Biochemist: The site on this Pseudomonas histidine kinase mixes greasy side chains with polar and charged ones, across a helix and a neighbouring strand. How does a nanobody cover the first kind without leaving the second buried and unpaired?

The target sequence: MHQPYVLIHQARPSHQILLHQALNAQGMFHVRISETSADLDACLNADHRPDLLILDHAMPTRAGLALLEQQHRTRALLFVGQATPERRNLAQEARNRGLWVLAELPWPLSMPSLQRALQALQVRPWRRIQTVTSAPHAH

The starting nanobody: QVQLQESGGGLVQPGGSLRLSCAASGSGVSLSTMGWYRQAPGKQRELVAAINSSGSTGYADSVKGRFTISRDNAKNTVYLQMNSLKPEDTAVYYCTALSSRSFRLYWGQGTQVTVSS

Structure prediction before any mutation:
């Protein structure tokens, strides 16, 4: 495997540019943007599935839950933004469903925190998805 | 390849206005989100404004209410209308664009904006 394929699903154009620039600064250049649920579905149903899907932590709860119920086409998730305490925490819902959440990062984006999250992606085999709790990658 | 060319910078008094333009050219130009960064001397680049292909916008807090980003998709051009300019707005302004074909982030060469009495 050479470079991870990262899909950014963000509706706000400022967040799209900031995340893309931040990933490029970390040496990740296979980066795509989706803005709508239709764009996201098209990307997730293509032959090349993302290794990492970056989601807006503030996205509408119904849309987020629907995505998580159908999400089996990516290896890992990263949530960026703030979850409102009065609403469902989508990252926790993803974890409850056995999905791999690398991190929850707030705005403004911390480059050291992003780097640490992306390094975790390199530790686990990207082709291996288990139906049970994942064992730590042997090091 | 996509090339971005900014224009419209210059010297202006505080309270004045400027309109920046950035035209994209090259083979296979297909752009999704476009935006403007600025970099003041000795400072890091900061995102000023961004606009997606459907016209949705975002602004830095420091420019909300004073700056307006817009685009002409037929011309592959993005604009920044800068009103009520302050000395703190003095910077090199860079156009940036995401290619929907290559998924690359392209940058212009920059245009100087100077706000001084």
């Amino acid at each position: 495997m050479h470079q991870p394929y990262v899909l950014i699903h963000q509706a706000r154009p400022s967040h799209q540019i900031l995340l893309h620039q931040a990933l490029n600064a970390q040496g990740m250049f296979h980066v795509r943007i989706s803005e709508t649920s239709a764009d996201l579905d098209a990307c997730l149903n293509a032959d090349h599935r993302p290794d990492l899907l970056i989601l807006d932590h503030a996205m509408p709860t119904r849309a987020g839950l629907a995505l998580l119920e159908q999400q089996h086409r990516t290896r890992a998730l990263l949530f960026v933004g703030q979850a409102t305490p009065e609403r469902r925490n989508l990252a926790q819902e993803a974890r409850n469903r056995g999905l791999w959440v690398l991190a929850e990062l707030p705005w403004p984006l911390s480059m050291p925190s992003l780097q640490r999250a992306l390094q975790a992606l390199q530790v686990r085999p990207w082709r291996r998805i288990q139906t049970v709790t994942s064992a730590p990658h042997a090091h | 390849q996509v090339q971005l060319q900014e224009s419209g910078g210059g010297l202006v008094q505080p309270g004045g206005s400027l309109r920046l333009s950035c035209a994209a050219s090259g083979s296979g130009v297909s752009l999704s989100t476009m935006g403007w960064y600025r970099q003041a001397p000795g400072k890091q680049r900061e995102l000023v404004a961004a606009i997606n292909s459907s016209g949705s916008t975002g602004y830095a807090d420091s420019v909300k209410g004073r700056f307006t980003i817009s685009r002409d998709n037929a011309k592959n051009t993005v604009y920044l209308q800068m009103n009520s300019l302050k000395p703190e707005d003095t910077a090199v302004y860079y156009c940036t664009a995401l290619s929907s074909r290559s998924f690359r982030l392209y940058w212009g060469q920059g245009t100087q904006v100077t706000v001084s009495s």

Structural biologist: All structures and outcomes here are computational estimates, and none has been measured. Numbering runs sequentially along each chain, without an antibody scheme. The starting nanobody gathers Thr33, Tyr37 and Thr96 around the target's helical Ile17, while CDR3 reaches target His20 and the strand from Val31 to Ile33. This is our first template, meaning the best design so far.

Biochemist: What does G35S do in CDR1?

Structural biologist: The score is essentially unchanged, so the template stays. Serine packs against target Ile17, which glycine only grazes. Binder Leu47 also reaches Ile17, but Thr96 loses it, so the changes may cancel.

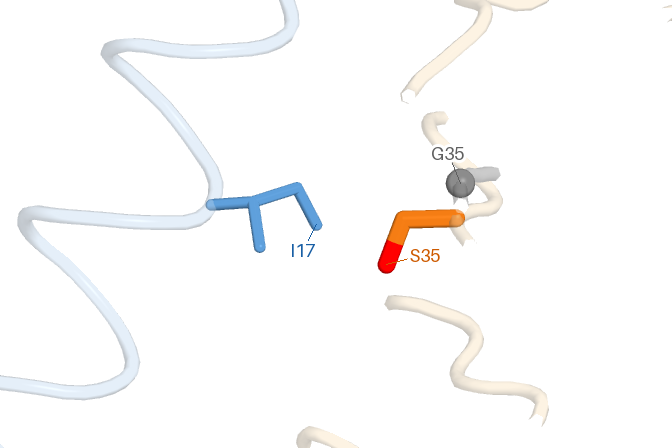
G35S beside target Ile17, with the old side chain gray, the new one orange and target residues blue. The close-ups each come from a single predicted structure, whose polar contacts are dashed; the text follows the consensus of the predictions, so the two can differ.

Biochemist: And N52R in CDR2, with T96K and F103Y in CDR3?

Structural biologist: Far inferior by the score. In the template, these positions meet target Glu35, Ile17, and His20 with the strand, respectively. The variant has no reliable pose. Lysine against greasy Ile17 could be costly, but that is inference.

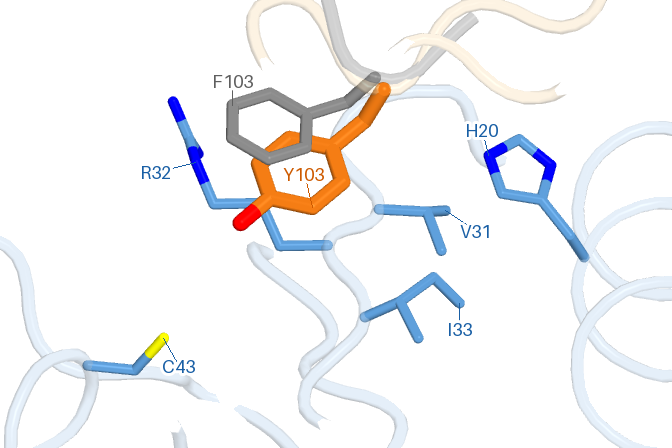
F103Y, overlaid on the template's pose, near target His20, Arg32 and Ile33.

Biochemist: Suppose F103Y comes with T96F and, in CDR2, S53D?

Structural biologist: Predicted affinity is lower, again without a dependable pose. Binder Ser53 has no steady contact to lose, while phenylalanine might crowd target Ile17. Both trials include Tyr103, but neither isolates it.

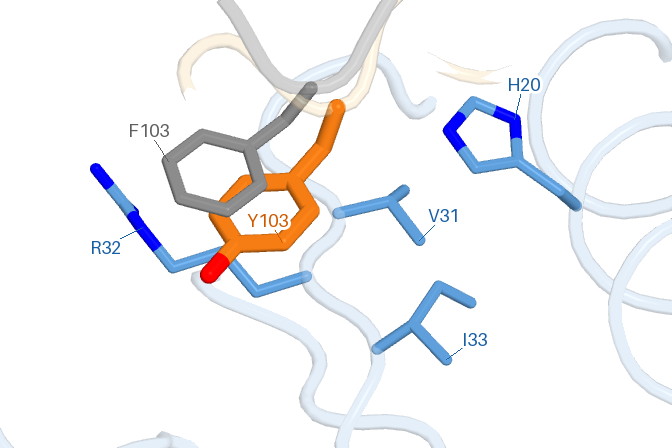
F103Y, overlaid on the template's pose, with target His20 and Val31 to Ile33.

Biochemist: What about G58L in CDR2 with F103P?

Structural biologist: That is computed to be strongly unfavorable, and the binder's placement is uncertain. Its Gly58 only brushes target Pro13, whereas Phe103 packs on the strand and hydrogen-bonds through its backbone to target His20. Proline removes the aromatic ring and constrains that backbone, a plausible but unproven cause.

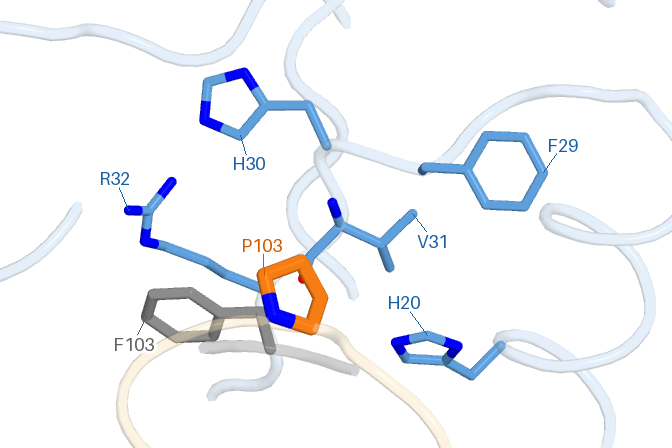
F103P, overlaid on the template's pose, near target His20, Val31 and Arg32.

Biochemist: Does L98I in CDR3 matter?

Structural biologist: Predicted affinity is much higher, and this becomes the template. Isoleucine keeps leucine's contacts with target His20 and Ile33 and adds Ile17, while binder Leu105 gains His20. Branching nearer the backbone apparently fits this space between helix and strand better.

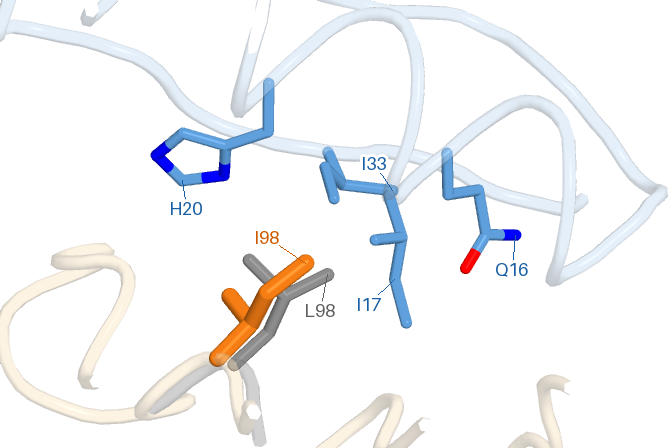
L98I among target Ile17, His20 and Ile33.

Biochemist: Then A50L in CDR2, with G58N and F103H?

Structural biologist: The trio is superior by the score and is carried forward. The pose shifts. Leu50 adds target Ile17 to alanine's Pro13 and Ser14 contacts, and Asn58 skims target Arg12. His103 gives up phenylalanine's bond to His20 but hydrogen-bonds to the target's Ile33 backbone and reaches Asp39 and Cys43. Binder Ser53 bonds to target Glu35, while Thr33 loses Gln16 and Ile17. The credit cannot be divided.

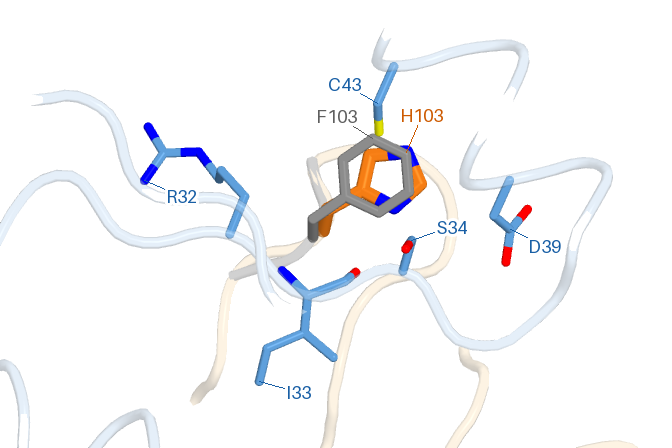
F103H near target Arg32, Ile33, Asp39 and Cys43, with the old binder overlaid on the new pose.

Biochemist: How does R104W fare in CDR3?

Structural biologist: It is computed to be very unfavorable. Binder Arg104 packs against target Arg32 despite their like charges, and tryptophan lies against His30 and Val31 instead. Removing repulsion ought to help, so the contacts leave this unexplained.

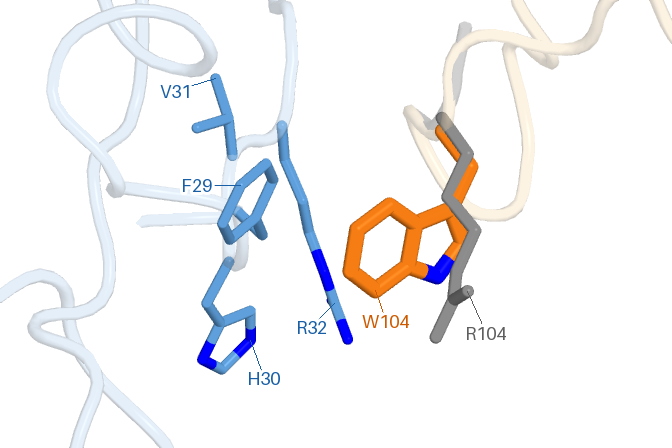
R104W beside target His30, Val31 and Arg32.

Biochemist: What happens with L50A and S53R?

Structural biologist: Predicted affinity rises, giving a new template. The pose moves again. Ala50 lets go of target Ile17, and Arg53 loses serine's bond to Glu35 without finding a steady partner. Binder His103 loses its bonds to target Ile33, but Thr33 regains Gln16 and Ile17, and Leu47 regains Ser14. The smaller alanine may let the helix settle back, though neither mutation is tested alone.

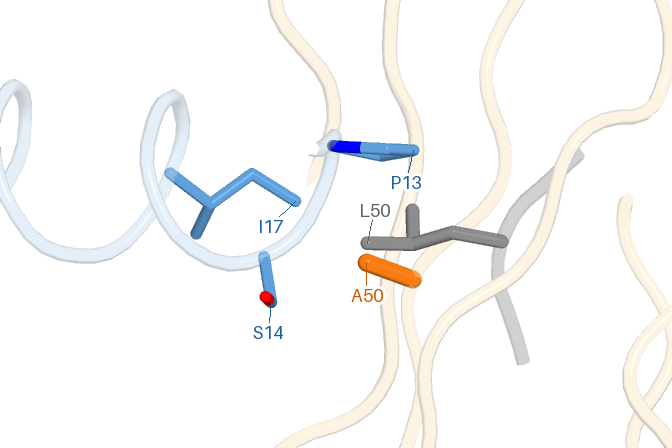
L50A with target Pro13, Ser14 and Ile17.

Biochemist: And N52Q with S56W, both in CDR2?

Structural biologist: The pair is inferior by the score. Binder Asn52 hydrogen-bonds to target Glu35, whereas the longer glutamine bonds to the Ala11 backbone. Tryptophan covers target Ala11 to Pro13, where serine hardly touches. That extra surface perhaps fails to repay the lost Glu35 bond.

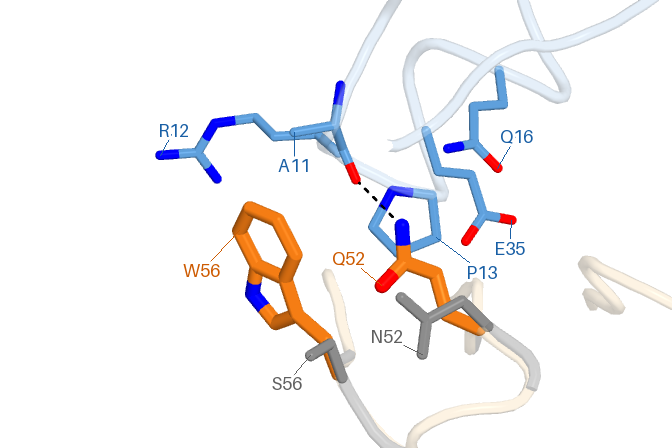
N52Q and S56W near target Ala11, Pro13 and Glu35.

Biochemist: What of N52Y with L105R in CDR3?

Structural biologist: Predicted affinity falls sharply. Tyrosine likewise trades target Glu35 for the Ala11 backbone. Arginine abandons leucine's packing on target His20 and Gln21 for Ile17 and a bond to Gln16. In the shifted pose, binder Thr33 swaps its helix contacts for Glu35, suggesting a disrupted grip on the helix.

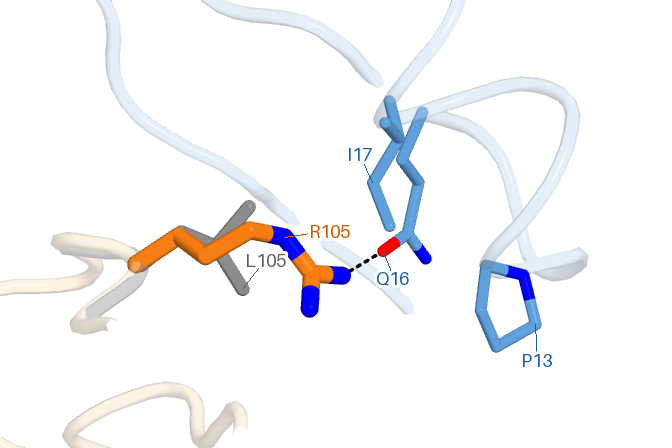
L105R near target Gln16 and Ile17, with the old binder overlaid on the new pose.

Biochemist: What does N58G do alone?

Structural biologist: It is computed to be about neutral, and the template keeps asparagine. Asn58 by now packs along target Arg12 to Ser14 and hydrogen-bonds to Ser14, while glycine merely grazes Pro13. Those bonds may only repay the cost of shedding water.

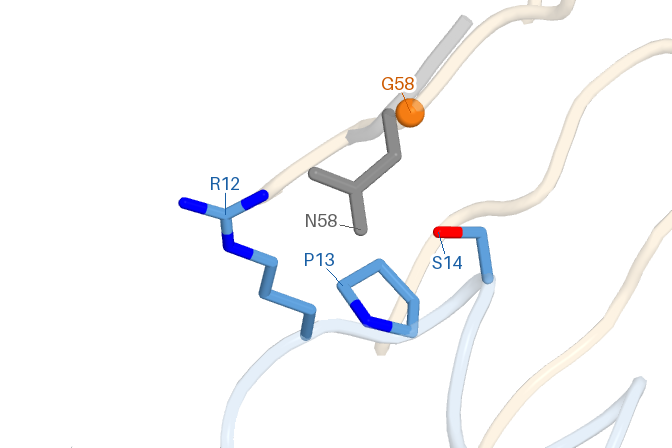
N58G beside target Arg12, Pro13 and Ser14.

Biochemist: And I98K with R104N?

Structural biologist: Far inferior by the score, with no trustworthy pose. Binder Arg104 scarcely touches target His20 in this template, but Ile98 packs on His20 and Ile33. I suspect the charge placed in that partly greasy spot.

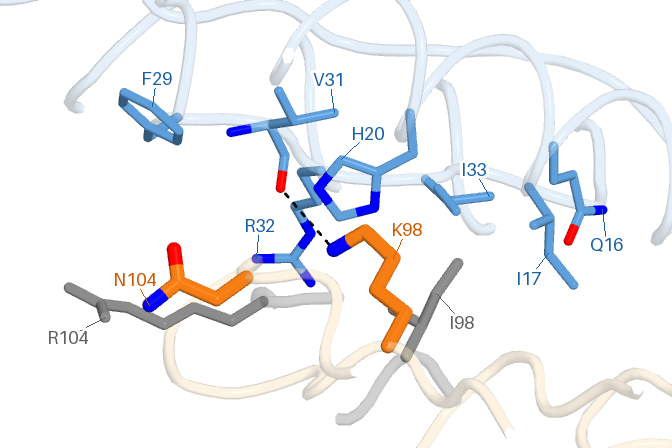
I98K and R104N near target His20, Arg32 and Ile33.

Biochemist: How about T33R in CDR1 with A50P?

Structural biologist: Predicted affinity is lower. Arginine keeps the bond to target Gln16 and forms a salt bridge with Glu35, but surrenders threonine's packing on Pro13 and Ile17. Proline adds Ile17 as binder Tyr37 loses it. The salt bridge seems insufficient to offset the rearrangement.

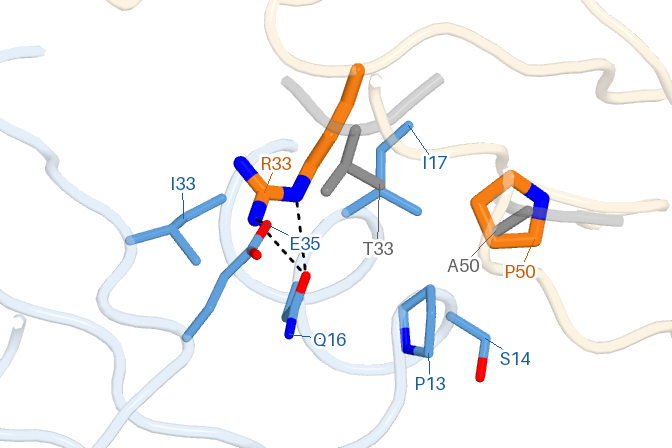
T33R and A50P with target Pro13, Gln16, Ile17 and Glu35.

Biochemist: What follows from N58P with I98F?

Structural biologist: They are computed to be highly unfavorable. Proline touches only target Ser14, without asparagine's hydrogen bonds. Phenylalanine keeps target Ile33 but leaves His20 for Glu35, the pose shifts, and binder Asn52 loses Glu35. The ring may be too bulky for isoleucine's place.

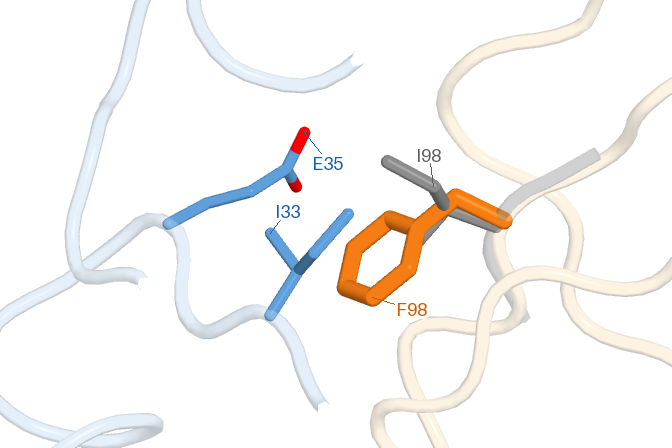
I98F near target Ile33 and Glu35, with the old binder overlaid on the new pose.

Biochemist: And S56I, N58G and L105N together?

Structural biologist: That variant is inferior by the score. Ile56, like serine, only skims target Pro13, and Gly58 again drops the Ser14 bonds. Asn105 keeps target Gln21 but loses His20. Since N58G alone is about neutral, lost leucine packing is a reasonable suspect.

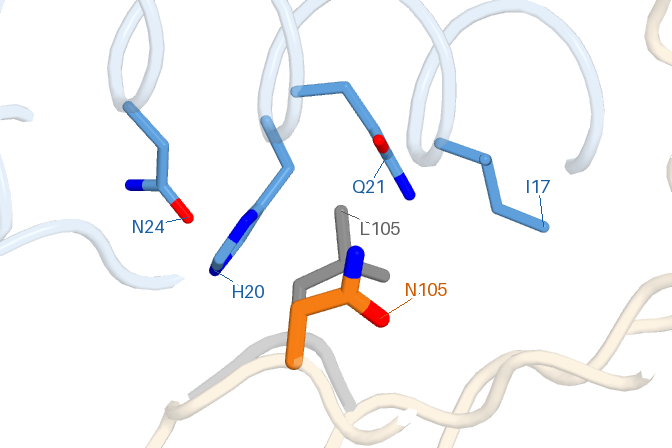
L105N beside target His20 and Gln21.

Biochemist: What about T33S with I98Y?

Structural biologist: Predicted affinity drops. Serine preserves threonine's contacts, and tyrosine keeps target His20 and Ile33 while adding a bond to the Ile33 backbone. However, binder Asn52 loses target Glu35 and Leu47 loses Ile17, possibly to accommodate the ring.

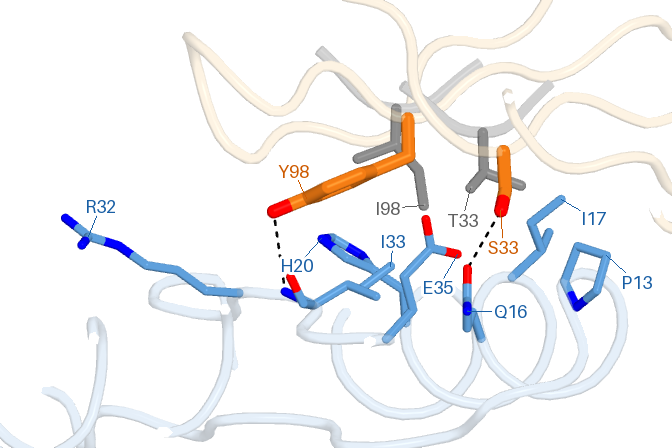
I98Y and T33S near target Gln16, Ile17, His20 and Ile33.

Biochemist: How do N58E, I98Q and L105N combine?

Structural biologist: The combination is computed to be unfavorable. Glu58 adds a salt bridge to target Arg12, Gln98 bonds to His20, and the Asn105 backbone bonds to Asn24. Meanwhile binder Leu47 loses target Ile17 and Leu18, and Ala50 loses Ser14. The polar gains apparently do not replace hydrophobic packing.

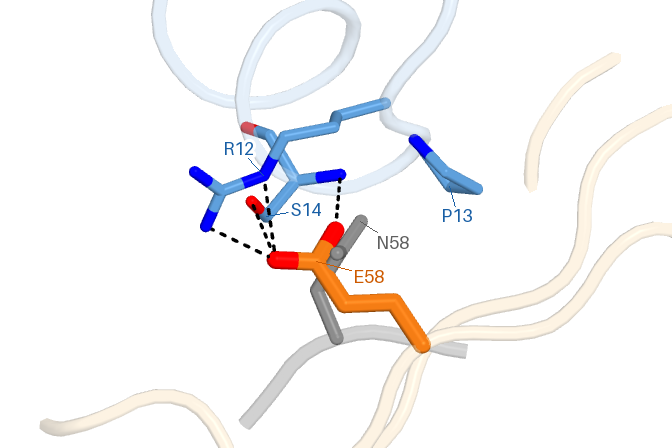
N58E with target Arg12, Pro13 and Ser14.

Biochemist: And I98H by itself?

Structural biologist: It is inferior by the score. Histidine still touches target His20 and Ile33, but binder Leu47 loses Ile17 and His103 loses its backbone bond to His20. A flat, polar ring probably fills this space less well than isoleucine.

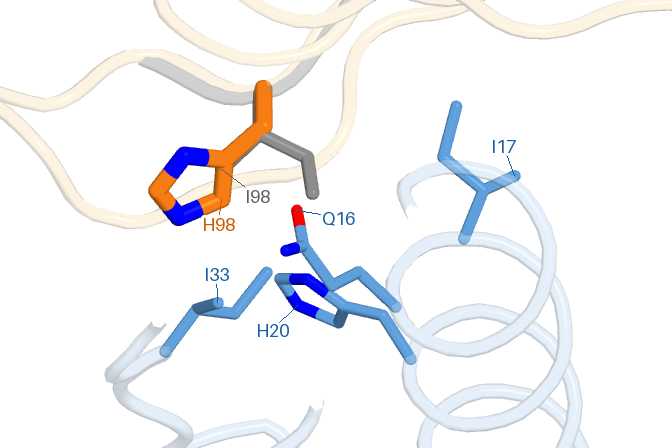
I98H among target Ile17, His20 and Ile33.

Biochemist: Which design comes out best, and what does this target want?

Structural biologist: The template carrying S53R, G58N, L98I and F103H, which has a confidently modelled interface and much higher predicted affinity than the start.

Its sequence: QVQLQESGGGLVQPGGSLRLSCAASGSGVSLSTMGWYRQAPGKQRELVAAINRSGSTNYADSVKGRFTISRDNAKNTVYLQMNSLKPEDTAVYYCTAISSRSHRLYWGQGTQVTVSS

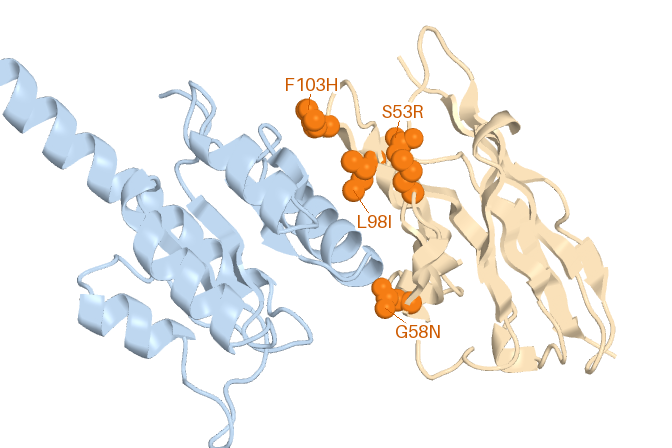
The whole final complex, with the target pale blue, the binder pale orange and side chains differing from the start as orange spheres.

Structural biologist: The predictions favor close packing around target Ile17, supplied by binder Thr33, Tyr37, Leu47 and Thr96. The clearest preference is for isoleucine at binder position 98, against target His20 and Ile33. With less direct support, they favor small Ala50 over target Pro13 and Ser14, Leu105 on His20 and Gln21, and short polar side chains at 33 and 52 that bond to target Gln16 and Glu35. Binder His103 meets target His20 and Arg32, although its own contribution is never isolated, and position 58 accepts asparagine or glycine.

They argue against histidine at 98 and tryptophan at 104 and, from combined mutations only, against other rings or polar groups at 98 and replacing Leu105 with polar residues. Avoid adding a hydrogen bond or salt bridge at the expense of packing on the helix.